# Editing a nanobody against a ThiS family protein

The binder covers a patch of β-sheet on a ThiS family protein from Planctomycetaceae, along with neighbouring loops and the edge of a short helix. The patch has a largely nonpolar middle, with basic side chains on one flank and acidic ones on the other.

Target sequence: MPRVFIPPHVRRLVDGQKQIEVEGSTVEKLVSNLDAQYPGVREVLCLDGALKPGLAVAVDGSMSNRGLHQSVKQESEVHFLPAVGGG

Starting binder, a 124-residue nanobody (VHH): QVQLQESGGGLVQAGGSLKLSCTASGLDFDYFGMGWFRQIARKKREFVASINADGTRTNYLDSVKGRFIISRDDAKNTLYLQMNSLKPEDTAVYYCAALLSSLSYPGPGRVAYWGQGTQVTVSS

Computed backbone of the complex, before any changes:
């Protein structure tokens, strides 16, 4: 199963877990399956069918410009990060 | 604000040792793998060493293996690099890095956050 790294602002919704193994072949499916298990996760990560403005996703260490449509492999590591550089 | 602050750099004679530290703030230290990169003048930053988030796997640049030891202390939010048997070729600015992946030999594009760098100079 893909491993989703839970950012700090989401951890309260997932019982304080830092990493969760979740089924899904895309970032969207991972978020949906997380939300089904831990209600509220989709609302924190997404707005209007996309990742929230200023939120990006990295899969296997590569930043994605596909957002929720980004494909993931069975053993992928998925990180959510602020999209803005230069901080 | 995320901040990675390196310390412990300086001037040392060849064959000597230094220990670098990197203290992290504004991030959850155990969310990330951690690593050290170095930049020799006019060259790209090169990978030196990494340690995964739970501390169970380490990777090293071949030319430093056996001489450098990466470690982390999650209670202190601190990453270390023990550098032994230093050579003039090790002269560089050393950067602490928070990593997006546990993969071996991550390139600079796989780094979430960079430190400011600390100069290490090895004289003959």
């Amino acid at each position: 199963m893909p491993r989703v790294f839970i950012p700090p602002h989401v951890r309260r919704l997932v019982d304080g877990q830092k990493q969760i193994e979740v089924e899904g072949s895309t970032v969207e499916k991972l978020v949906s399956n997380l939300d089904a298990q831990y209600p509220g996760v989709r609302e924190v990560l997404c707005l209007d069918g996309a990742l929230k403005p200023g939120l990006a996703v990295a899969v296997d260490g590569s930043m994605s410009n596909r957002g929720l449509h980004q494909s993931v492999k069975q053993e992928s590591e998925v990180h959510f990060l602020p999209a803005v550089g230069g901080g | 604000q995320v901040q990675l602050q390196e310390s412990g750099g300086g001037l040392v004679q060849a064959g000597g040792s230094l220990k670098l530290s990197c203290t992290a703030s504004g991030l959850d230290f155990d969310y990330f793998g951690m690593g050290w990169f170095r930049q020799i003048a006019r060259k790209k930053r090169e990978f030196v060493a990494s340690i995964n988030a739970d501390g169970t796997r380490t990777n090293y640049l071949d030319s430093v293996k056996g001489r450098f030891i990466i470690s982390r202390d999650d209670a202190k939010n601190t990453l270390y690099l023990q550098m032994n048997s230093l050579k003039p070729e090790d002269t560089a600015v050393y950067y602490c890095a928070a990593l997006l992946s546990s993969l071996s030999y991550p390139g600079p594009g796989r780094v979430a956050y960079w430190g400011q760098g600390t100069q290490v100079t090895v004289s003959s």

Residues are numbered sequentially along each chain, not by an antibody scheme. All structures and binding effects here are computational predictions, with no experimental measurements behind them.

Initially, the binder's CDR1 loop pairs Asp28 with target Arg11 and Asp30 with target Lys18, while its Tyr31 lies against target Phe5, Ile6, Pro7 and His79. In CDR3, Leu100 rests on target Gly61, His79 and Leu81, Ser102 hydrogen-bonds to target Glu77, and Arg110 reaches the target's Asp60–Ser62 loop.

Every edit is to the binder, and each variant is compared with its parent, the best design so far.

## Ser102Lys

Ser102Lys is predicted to bind more weakly than the parent. The serine hydrogen-bonds to target Glu77 through both backbone and side chain, whereas the lysine variant cannot be placed reliably. Despite its complementary charge, lysine may be too long for such a close contact.

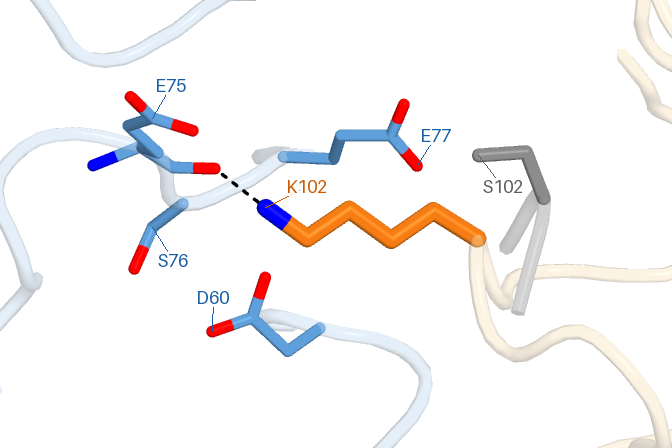
Ser102Lys near target Asp60, Glu75 and Glu77, with the old side chain gray, the new one orange and target residues blue. Each close-up shows one of several predicted models, with close polar atoms joined by dashes; some don't hold up in repeat predictions, and the text doesn't count them.

## Asp30Leu

With Asp30Leu, predicted binding weakens. The aspartate forms a salt bridge with target Lys18, which leucine cannot do despite its similar shape. The variant's position on the target becomes uncertain, suggesting that the charge pair helps to anchor CDR1.

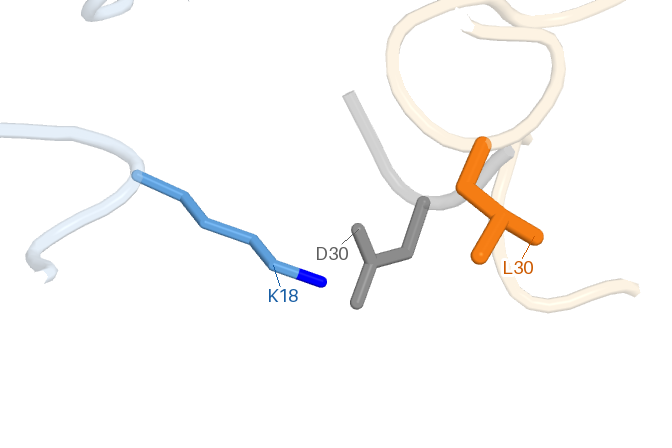
Asp30Leu beside target Lys18.

## Tyr31His and Leu100Gly

Together, Tyr31His and Leu100Gly are predicted to bind more weakly. Histidine shrinks the ring lying against target Phe5 and Pro7, and glycine removes the side chain covering target His79 and Leu81. No dependable binding arrangement emerges, and either edit could be responsible.

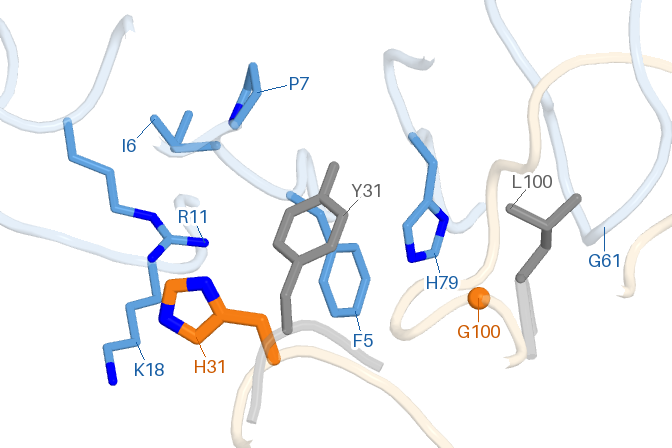
Tyr31His and Leu100Gly overlaid on the parent's pose, near target Phe5, Pro7, Gly61 and His79.

## Tyr31Phe

The Tyr31Phe variant is also expected to bind more weakly. Phenylalanine keeps the ring but lacks the hydroxyl that can hydrogen-bond to the backbone of target Phe5. The model no longer settles on a placement, which suggests that the ring alone is not enough.

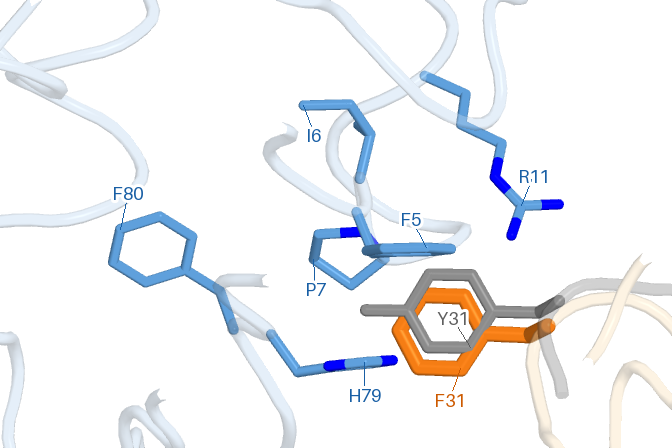
Tyr31Phe among target Phe5, Ile6, Pro7, His79 and Phe80.

## Phe32Tyr and Ser101Ile

Combining Phe32Tyr with Ser101Ile gives a variant predicted to bind more tightly. Binder Phe32 has no consistent target contact, while Tyr32 grazes target Leu81. Binder Ser101 only brushes target Asp60 and its surroundings, whereas the bulkier Ile101 settles against Asp60. Better filling of this space is a plausible explanation, though the two edits cannot be separated here. Both are carried forward.

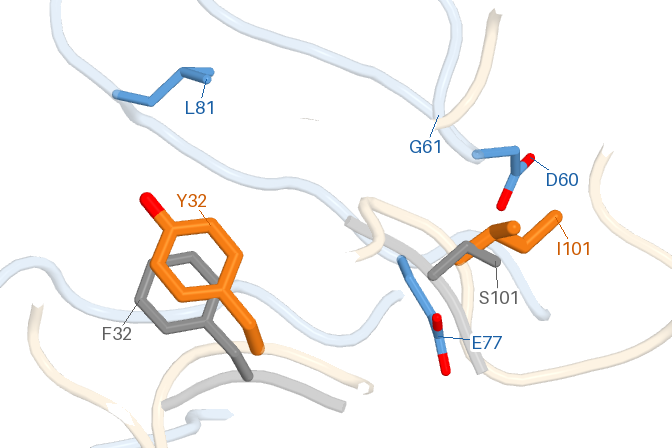
Ser101Ile and Phe32Tyr near target Asp60, Gly61, Glu77 and Leu81.

## Arg110Gln

Arg110Gln is predicted to tighten binding. Both side chains hydrogen-bond to the backbone of target Asp60 and lie against target Gly61, so the contacts do not explain the gain. They do show that a neutral amide can serve here, since a backbone hydrogen bond needs no charge. This variant becomes the parent.

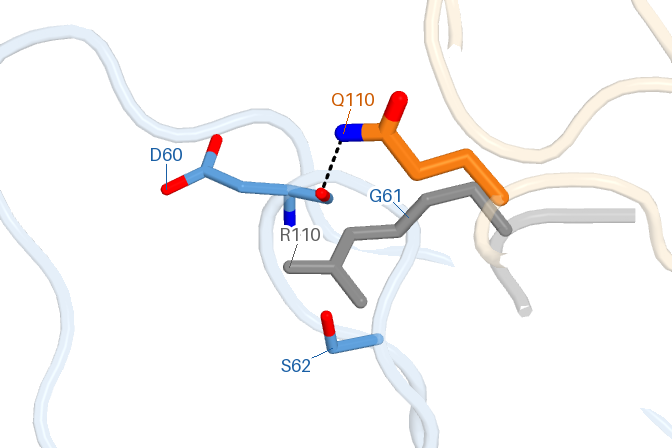
Arg110Gln beside target Asp60, Gly61 and Ser62.

## Ala53Pro and Ser102Thr

The variant carrying Ala53Pro and Ser102Thr is predicted to bind much more tightly. In CDR2, proline just skims target Phe5 and Gln19, as alanine does. Thr102 preserves the serine's hydrogen bonds to target Glu77 and also nestles against that residue.

Threonine's extra methyl group may improve the fit, and proline may stiffen its loop, but neither edit can be credited alone. Both are kept.

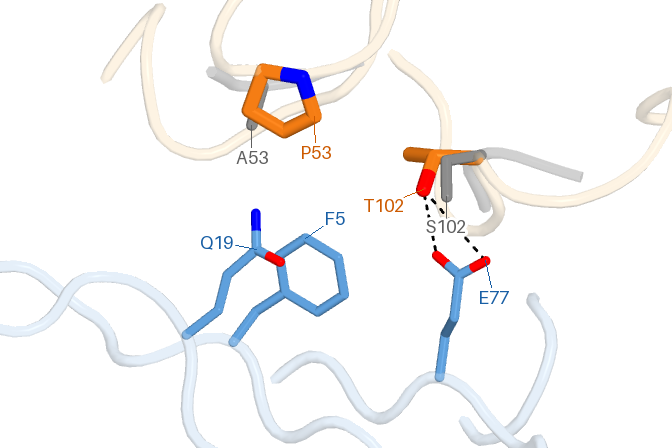
Ser102Thr and Ala53Pro near target Phe5, Gln19 and Glu77.

## Ile101Asn

Predicted binding is much weaker with Ile101Asn. Asparagine still touches target Asp60, but the neighbouring binder Leu100 loses its packing against target Gly61. Isoleucine's branched, nonpolar side chain may therefore support the shape of CDR3 as well as contact the target.

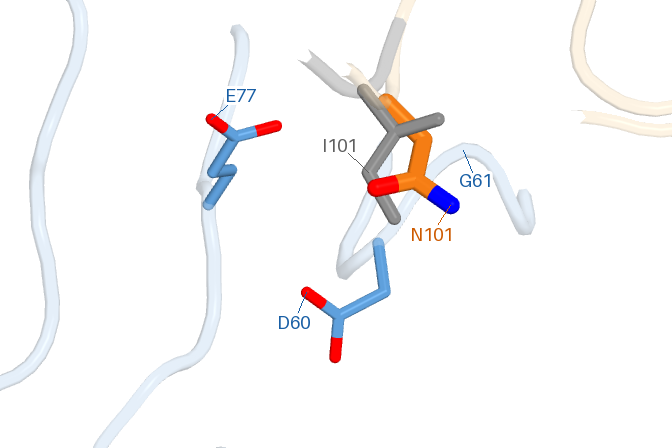
Ile101Asn near target Asp60, Gly61 and Glu77.

## Tyr31Ala

Tyr31Ala is predicted to bind far more weakly. In this parent, the tyrosine hydrogen-bonds to the backbones of target Phe5 and Phe80 while resting against Phe5, Ile6, Pro7 and His79. Alanine has neither the ring nor the hydroxyl, and the complex can no longer be modelled with confidence.

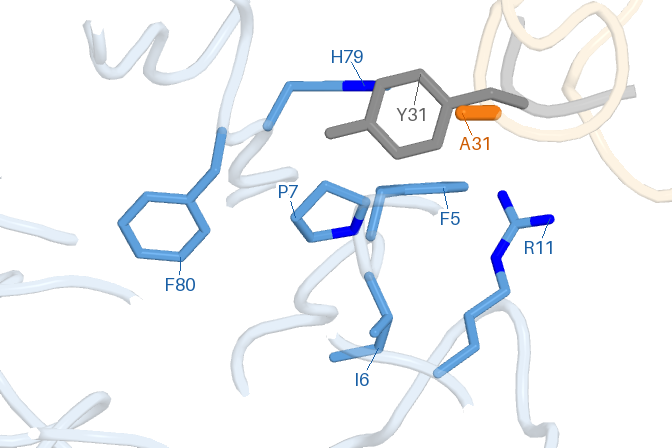
Tyr31Ala among target Phe5, Ile6, Pro7, His79 and Phe80.

## Leu100Ile

Leu100Ile weakens predicted binding. Isoleucine retains the parent's backbone hydrogen bond with target Gly61 and still meets Gly61 and His79, but it loses contact with target Leu81. The two side chains have the same atoms, so shape probably matters: leucine branches farther from the backbone, which seems to suit the reach across this sheet.

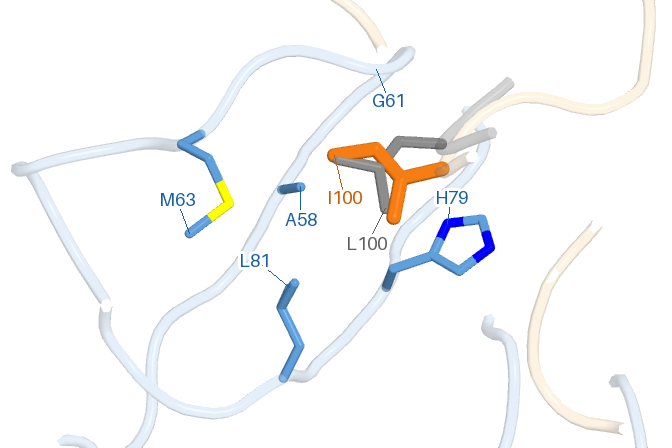
Leu100Ile near target Ala58, Gly61, His79 and Leu81.

## Gln110Glu

With Gln110Glu, the nanobody is predicted to bind much more weakly. Glutamine's amide can donate a hydrogen bond to the backbone of target Asp60. Glutamate is almost identical in shape but cannot donate, and it brings a negative charge toward an acidic residue. Either could explain why the variant finds no convincing placement.

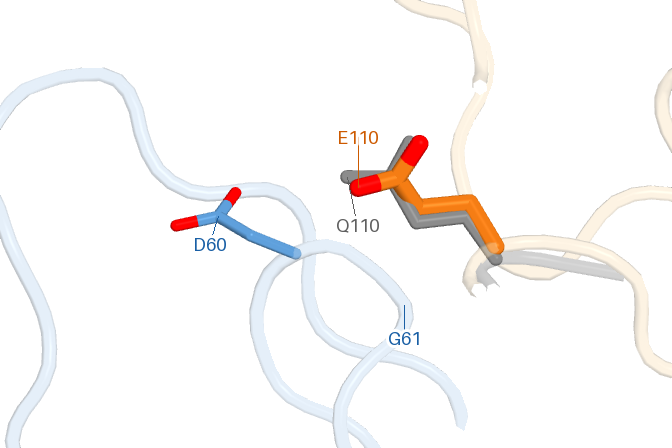
Gln110Glu overlaid on the parent's pose, beside target Asp60 and Gly61.

## Thr102Arg

Thr102Arg is expected to bind far more weakly. The threonine's close hydrogen bonding to target Glu77 gives way to an uncertain binding arrangement. As with lysine earlier, an opposite charge does not compensate, suggesting that this spot calls for a compact side chain with a hydroxyl.

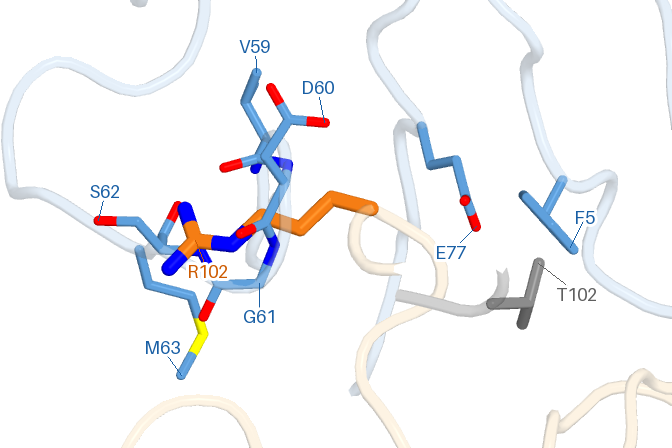
Thr102Arg overlaid on the parent's pose, near target Phe5, Asp60, Gly61 and Glu77.

## Tyr31Leu and Tyr32Phe

The pair Tyr31Leu and Tyr32Phe is predicted to bind much more weakly, and its placement is unreliable. Leucine cannot reproduce the hydrogen bonds from binder Tyr31 to the target backbone. The second edit restores the original phenylalanine where binder Tyr32 lightly touches target Leu81. The earlier single edits make position 31 the likelier cause, though position 32 may contribute.

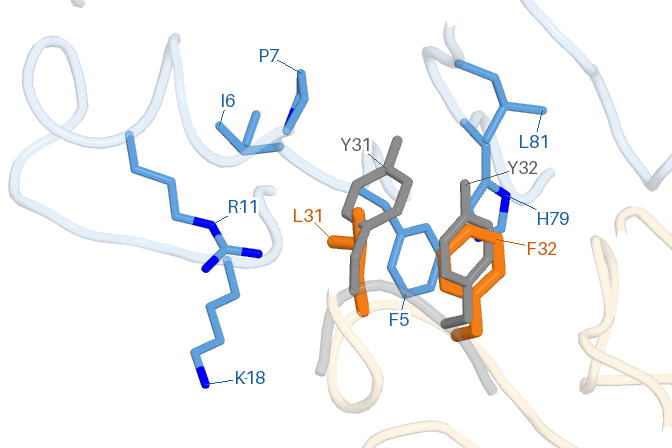
Tyr31Leu and Tyr32Phe near target Phe5, Pro7, His79 and Leu81.

## Gln110Thr

For Gln110Thr, the prediction is weaker binding. Threonine stays against target Gly61 but loses the hydrogen bond to the backbone of target Asp60. Its hydroxyl is a donor, yet it probably sits on too short a side chain to reach where glutamine and arginine do.

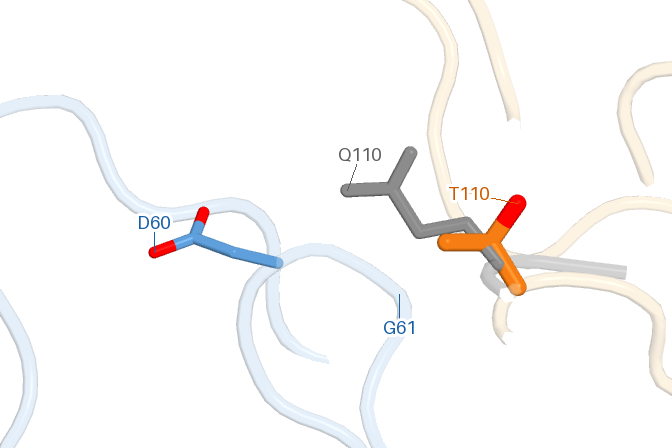
Gln110Thr beside target Asp60 and Gly61.

## Asp28Ser and Pro53Ser

Asp28Ser with Pro53Ser is predicted to bind more weakly. Binder Ser28 keeps the aspartate's contact with target Pro8 but gives up the salt bridge to target Arg11. Binder Ser53 gains a hydrogen bond to target Gln19, which proline only skims. That bond apparently does not make up for losing the charge pair, the proline's rigidity, or both.

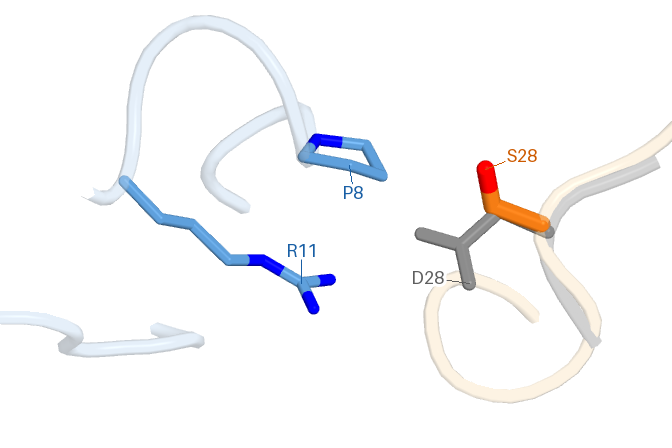
Asp28Ser near target Pro8 and Arg11.

## Ile101Val and Tyr113Phe

Predicted binding weakens when Ile101Val is combined with Tyr113Phe. Valine still meets target Asp60, while Phe113 loses the tyrosine's faint contact with target Leu81 and Pro82. The unedited binder Leu100 also comes away from target Leu81. Either trimmed side chain might loosen CDR3, although the disturbance at Leu100 recalls what happens with Ile101Asn.

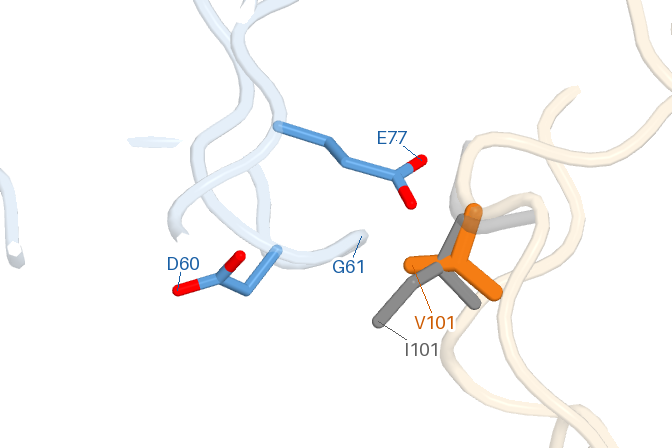
Ile101Val near target Asp60, Gly61 and Glu77.

## Asp28Lys

Asp28Lys is predicted to bind much more weakly. The aspartate rests on target Pro8 and pairs with target Arg11, so lysine puts a positive charge where another would face it. Repulsion is a likely reason that the model cannot position this variant with any certainty.

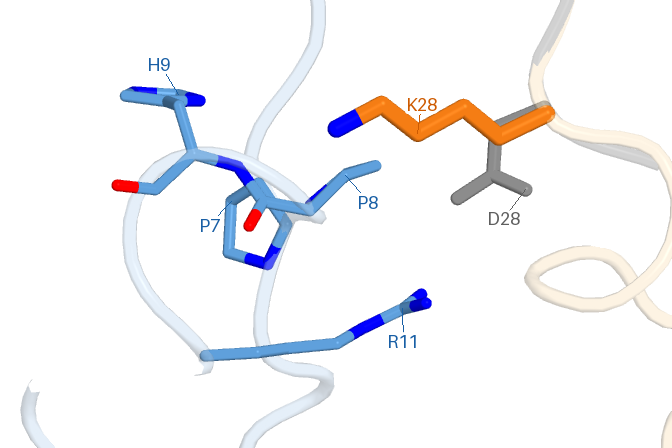
Asp28Lys overlaid on the parent's pose, near target Pro7, Pro8, His9 and Arg11.

## Leu100His

Much weaker binding is predicted for Leu100His. Leucine spreads across target Gly61, His79 and Leu81, whereas the histidine variant has no well-defined place on the target. A flat, polar ring probably fits poorly in a spot where even isoleucine falls short.

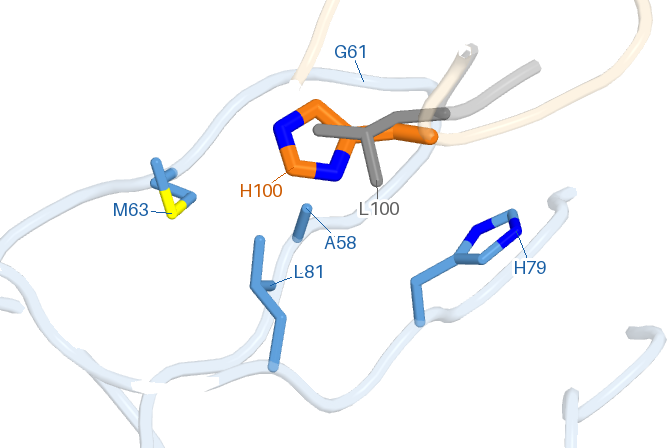
Leu100His overlaid on the parent's pose, near target Ala58, Gly61, His79 and Leu81.

## Leu103Asn

The Leu103Asn variant is predicted to bind more tightly. Leucine makes only glancing contact with target Glu77. Asparagine lies against it and adds a hydrogen bond to the backbone of target Glu75, so a small amide seems better suited to this polar rim. The edit is retained.

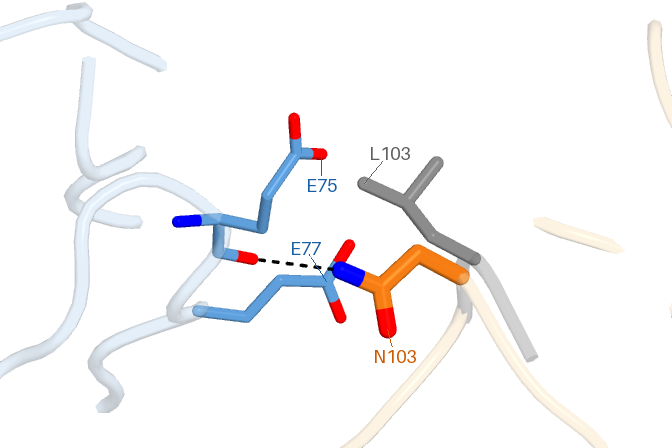
Leu103Asn beside target Glu75 and Glu77.

## The resulting design

The best design overall carries Phe32Tyr, Ala53Pro, Ser101Ile, Ser102Thr, Leu103Asn and Arg110Gln. It is predicted to bind much more tightly than the starting nanobody, and its interface is modelled with confidence.

Final sequence: QVQLQESGGGLVQAGGSLKLSCTASGLDFDYYGMGWFRQIARKKREFVASINPDGTRTNYLDSVKGRFIISRDDAKNTLYLQMNSLKPEDTAVYYCAALLITNSYPGPGQVAYWGQGTQVTVSS

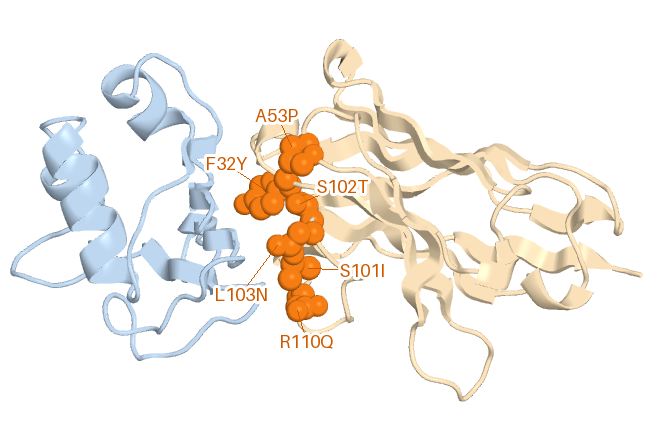
The whole final complex, with the target pale blue, the binder pale orange and side chains that differ from the start as orange spheres.

## What this target wants from a binder

In the middle of the site, the predictions favor binder Tyr31 and Leu100. The tyrosine provides a ring for the surface around target Phe5, Pro7 and His79, and a hydroxyl for the backbones of target Phe5 and Phe80. The leucine spans target Ala58, Gly61, His79 and Leu81. Even the close substitutes, phenylalanine at 31 and isoleucine at 100, weaken predicted binding.

On the basic flank, they favor acidic side chains: binder Asp28 pairs with target Arg11, and binder Asp30 ends up pairing with both Arg11 and Lys18.

On the acidic flank, they favor neutral side chains of the right shape. Binder Ile101 supplies nonpolar bulk against target Asp60, Thr102 a compact hydroxyl for target Glu77, and Asn103 and Gln110 amides that reach the backbones of target Glu75 and Asp60, respectively. Binder Tyr32 and Pro53 are peripheral, and their separate contributions remain unknown.

The predictions argue against a positive charge at binder position 28, losing the acid at 30, losing the hydroxyl or ring at 31, polar residues at 100 or 101, long basic residues at 102, and an acidic or short side chain at 110.